Student: The starting design is a 68-residue minibinder against a putative pterin-4-alpha-carbinolamine dehydratase from Streptomyces coelicolor.

Target: MPAEPLSPQEVEERLATLPGWSLDAGRLTRSYRLGSHFAAAAMVVHVAQVQEELDHHSDLTLGYHTVALAVHTHSAGGAVTEKDVELARRVEDLAAGHGAH

Binder: SEEEEIERAIRELAARLAEEGEVEFELAGLRLRILLPPDKPPEAATEIIRDLFEMMLEWARRRRRRRQ

Modelled complex:
Amino acid sequence: MPAEPLSPQEVEERLATLPGWSLDAGRLTRSYRLGSHFAAAAMVVHVAQVQEELDHHSDLTLGYHTVALAVHTHSAGGAVTEKDVELARRVEDLAAGHGAH
Amino acid sequence: SEEEEIERAIRELAARLAEEGEVEFELAGLRLRILLPPDKPPEAATEIIRDLFEMMLEWARRRRRRRQ
């Protein structure tokens, strides 16, 4: 079932509950710094598990000891949907366990 | 063999990462972009790619075993 695009106001409301996340070029974005490249790679694997559970994916960037996400819904024309918000919440919840900030 | 194919992919991606400073690929259903920070030498490219591949493939193997 395709997700419905959120209005700009709805996106802003969701972002208020996601400190550290931003809207950039129409996508939800977050960058995390970790204590080592190994920790960053491990966080990527945990994000992969969450993406499989949600059946929803993001653009992931691994830079040595950073993990950056850009989340949007391709089937909604690249718009932000509630699926993107749920993925962002799940990633934010798991990040502390990896020492990400 | 699968091991030979994985090793070849690691070498090719690491070479591209070292040469271009970035590479994009899919692994185990995950689309990834990898950056080599400008303050890291090209030799770090293999470490980055290999560590990620080993972790992702171990995750994928555990997932398959659980489903069996």

How does it sit?

Tutor: Every structure and binding outcome here comes from computation, with nothing measured. The binder's second strand pairs with target strand residues L60 to L62, and the following loop rests on target Y64. Its second helix lies along the target helix, from H37 past a hydrophobic stretch to E52.

Student: The first mutant combines R33S and R67N. Binder R33 touches target T61 and pairs its backbone with L60 and L62, while binder R67 forms a salt bridge with target E52. What happens?

Tutor: Predicted affinity is about the same, so the starting design remains the incumbent. S33 keeps the strand contacts, and N67 only grazes E52. Backbone pairing needs no arginine, and this salt bridge appears dispensable.

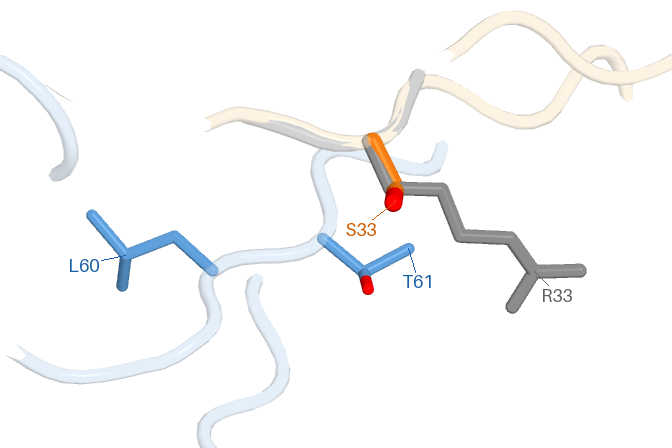
R33S beside target L60 and T61, with the old side chain gray, the new one orange and target residues blue. Only one of the repeated predictions is pictured each time, with dashes for its possible hydrogen bonds; the text follows the consensus of the predictions, so the two can differ.

Student: What about M55L? This helix methionine lies against target F38, A41 and A42.

Tutor: It ties with the incumbent in silico and is not kept. L55 touches F38 and A41 but not A42, so leucine seems an adequate hydrophobic substitute.

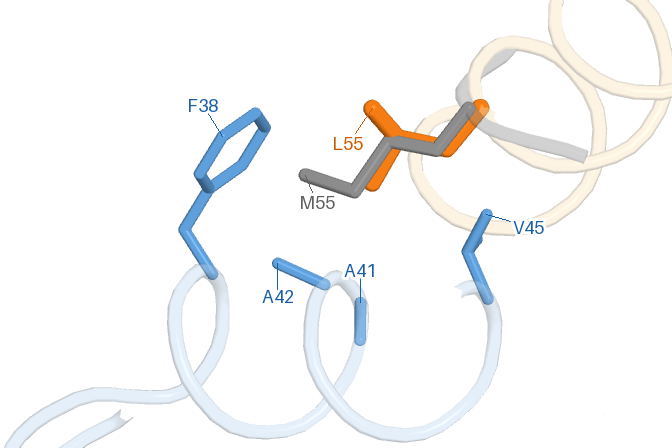
M55L with target F38, A41, A42 and V45.

Student: Next come R33W and L35I. Both original residues touch target T61 and hydrogen-bond to the target strand through their backbones.

Tutor: This mutant is predicted to bind more weakly. Both positions keep their contacts and new backbone bonds form nearby, but binder L30 and L32 leave target L60. That lost packing may explain the decline, though neither edit can be singled out.

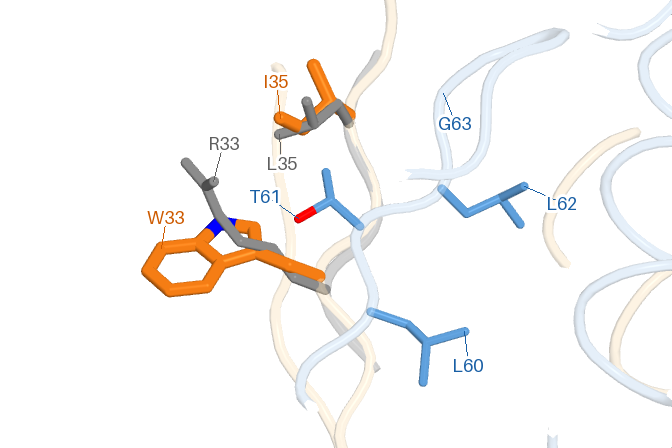
R33W and L35I with target L60, T61, L62 and G63.

Student: And K40M, in the binder loop, where lysine rests on target Y64?

Tutor: Predicted affinity decreases. M40 still touches Y64, while packing elsewhere rearranges, with binder L30 losing target A48 and binder I34 losing target L62. Perhaps this loop position prefers a polar tip.

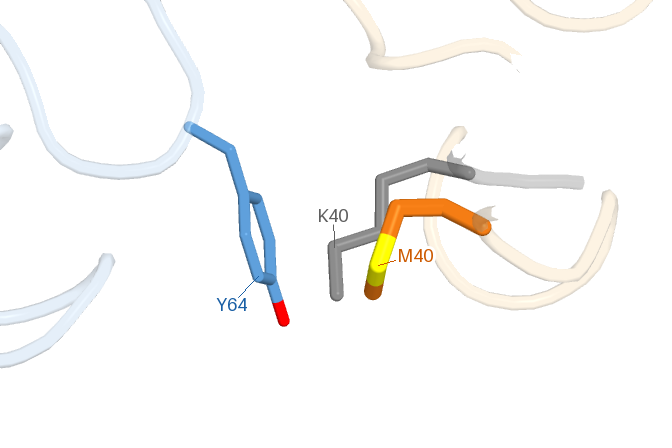
K40M beside target Y64.

Student: Binder P37 also leans on target Y64. How does P37W fare?

Tutor: It is expected to hurt. W37 finds no lasting contact with the target, although binder D39 now reaches Y64. Proline's rigid ring may shape the loop in a way tryptophan cannot.

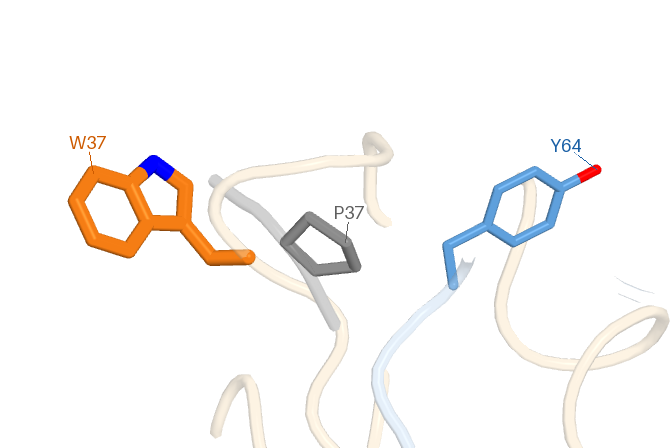
P37W beside target Y64.

Student: What does K40Q do, again replacing the lysine against target Y64?

Tutor: Predicted affinity increases slightly, and this mutant becomes the incumbent. Q40 touches Y64 too, so the contacts don't explain the gain. Glutamine is uncharged like methionine but polar, which fits a preference for a polar tip.

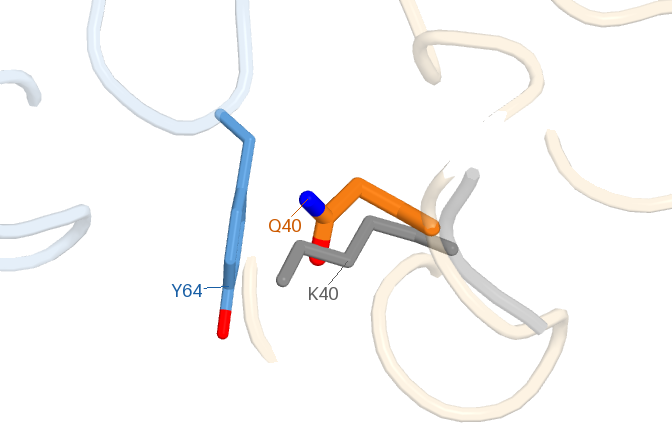
K40Q beside target Y64.

Student: With Q40 in place, consider L35E plus M55L. Binder L35 touches target T61 and bonds to the L62 backbone, and binder M55 meets target F38, A41 and A42.

Tutor: Predicted binding is essentially unchanged, and the incumbent stays. E35 preserves the strand contacts, while L55 holds F38 and A41 without A42. Both replacements seem to do much the same job as the originals.

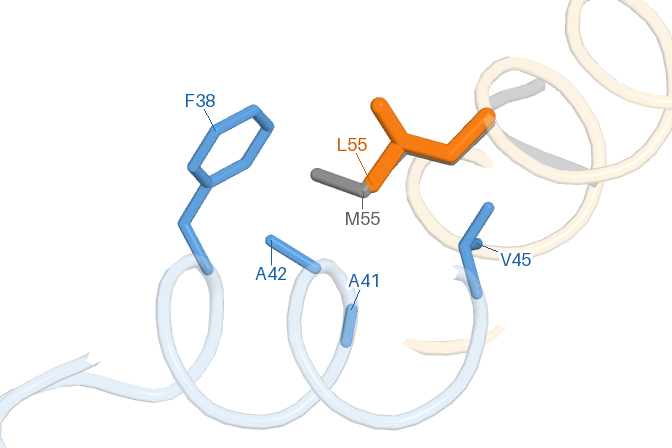
M55L with target F38, A41, A42 and V45.

Student: How about L30S with L35Y? Binder L30 sits against target L60, and binder L35 against target T61 and L62.

Tutor: The pair underperforms badly in silico. No reliable placement emerges, so there are no new contacts to read. Small, polar serine may remove needed hydrophobic packing, but the tyrosine could also contribute.

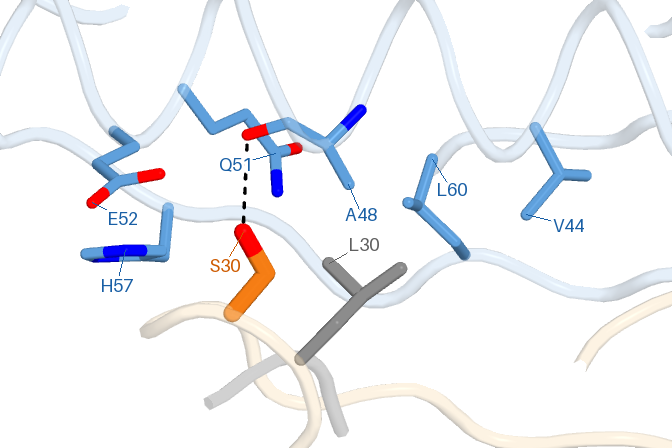
L30S with target V44, A48, Q51, E52, H57 and L60.

Student: And L35E alone, replacing the leucine beside target T61 and L62?

Tutor: It is expected to make little difference and is set aside. E35 retains the T61 contact and the backbone bond to L62. Glutamate's methylene groups can probably stand in for leucine there.

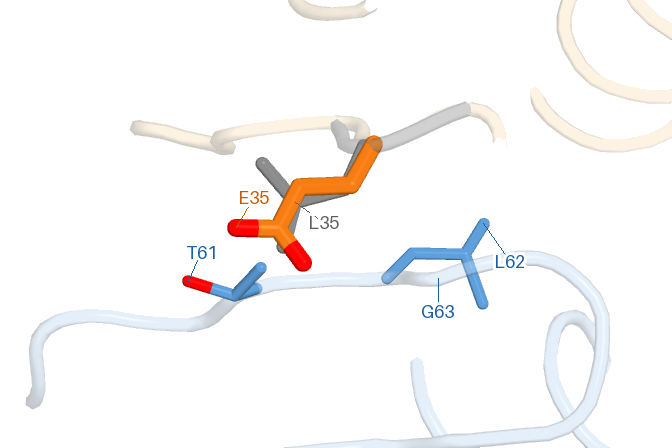
L35E with target T61, L62 and G63.

Student: Now take R33L and Q40M. Binder R33 pairs with the target strand and touches its T61, and binder Q40 rests on target Y64.

Tutor: Predicted affinity decreases sharply, and the binder's position becomes uncertain. Methionine at 40 is already unfavorable in the earlier mutant, and losing another polar side chain may compound that, but the effects cannot be separated.

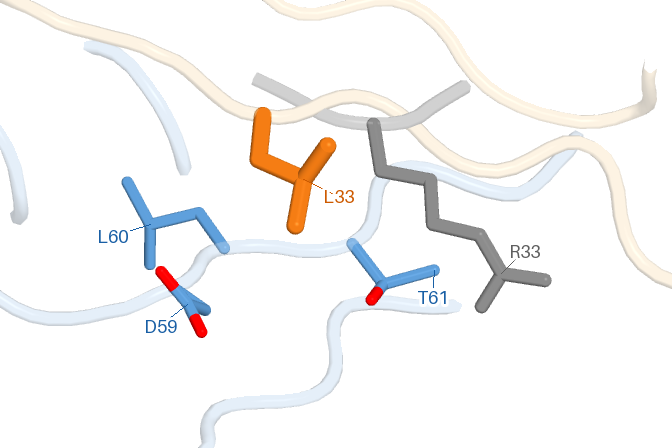
R33L with target D59, L60 and T61.

Student: What of L32H? That strand leucine contacts target L60.

Tutor: This mutant is predicted to bind far more weakly, with no trustworthy bound arrangement. Histidine's polar ring probably fits poorly against the hydrophobic surface around L60. As a lone edit, it points directly to position 32.

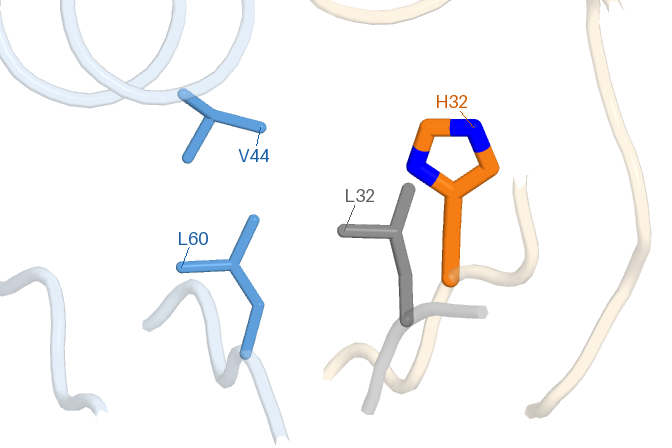
L32H with target V44 and L60.

Student: In the binder helix, L52 touches target V44 and L62. What follows from L52I?

Tutor: It outperforms the incumbent in silico and replaces it, carrying Q40 along. I52 keeps those contacts and adds target A41. Binder L32 also gains target V44 and binder M55 gains target V45, although binder I34 loses target L62. Branching closer to the backbone may fit this hydrophobic patch more snugly.

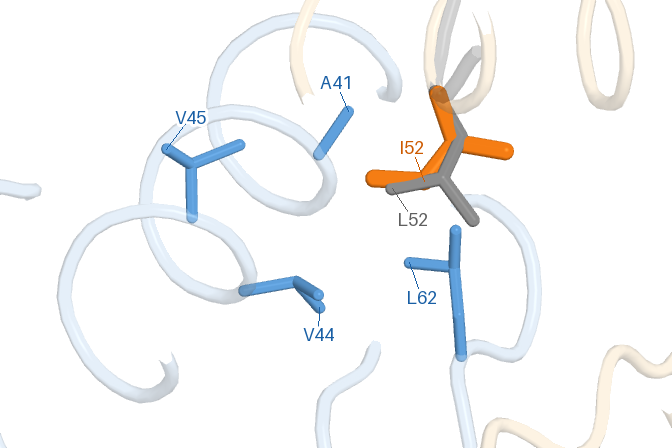
L52I with target A41, V44, V45 and L62.

Student: And P37V, replacing the loop proline against target Y64?

Tutor: It is expected to hurt greatly. The binder shifts, with V37 bonding to the target's L62 backbone and touching L62 and G63. Binder L30 and L32 come off target L60. As with tryptophan, the likely cost is losing proline's hold on the loop's shape.

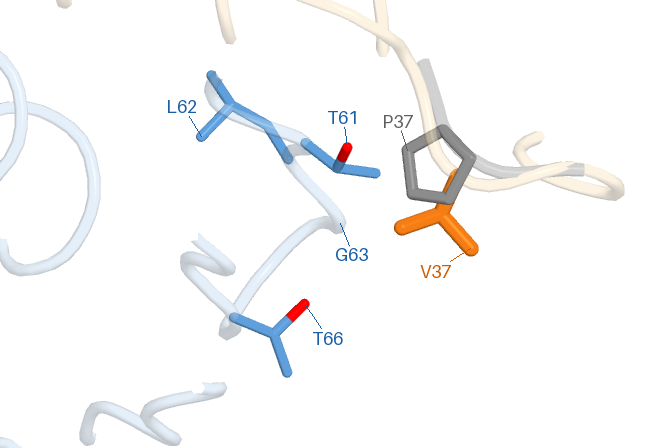
P37V with target T61, L62, G63 and T66, the old binder overlaid on the new pose.

Student: What about L35E and M55L on the incumbent carrying I52? Binder L35 meets target T61 and L62, and binder M55 now touches target F38, A41 and V45.

Tutor: This mutant is predicted to bind more tightly and becomes the incumbent. Both positions keep their contacts, and binder A44 and E47 gain target Y64. The same pair is neutral with leucine at 52, so I52 may change how nearby L55 settles, though neither edit is isolated in this background.

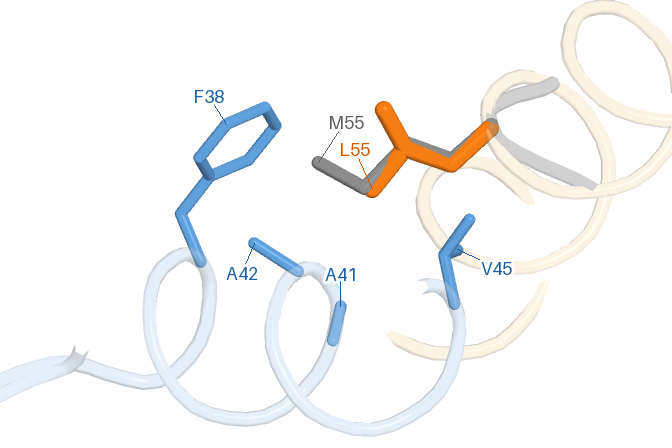
M55L with target F38, A41, A42 and V45.

Student: Which design is best overall?

Tutor: This incumbent, with L35E, K40Q, L52I and M55L, which is predicted to bind far more tightly than the start.

Final design: SEEEEIERAIRELAARLAEEGEVEFELAGLRLRIELPPDQPPEAATEIIRDIFELMLEWARRRRRRRQ

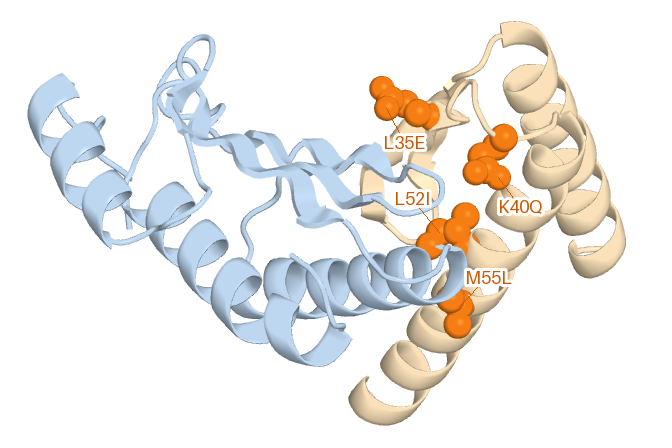
The final complex, with the target pale blue, the binder pale orange and side chains that differ from the start as orange spheres.

Student: So what does this target want from a binder?

Tutor: The predictions favor a strand whose backbone at 33 and 35 pairs with target L60 and L62, supported by leucines at binder 30 and 32. On the binder helix, they favor isoleucine at 52 and a hydrophobic residue such as leucine at 55, together covering target F38, A41, V44 and V45. In the loop against target Y64, they favor proline at 37 and, slightly, glutamine over lysine at 40.

In the modelled complex, binder D51 also hydrogen-bonds to target H37, binder M56 and W59 cover target V45 and A48, and binder R63 forms a salt bridge with target E52, though no edit tests these.

The predictions argue against replacing P37, placing methionine at 40, or putting polar residues in place of the strand leucines that face target L60. Large hydrophobic residues at 33 are also suspect, although they appear only alongside other edits.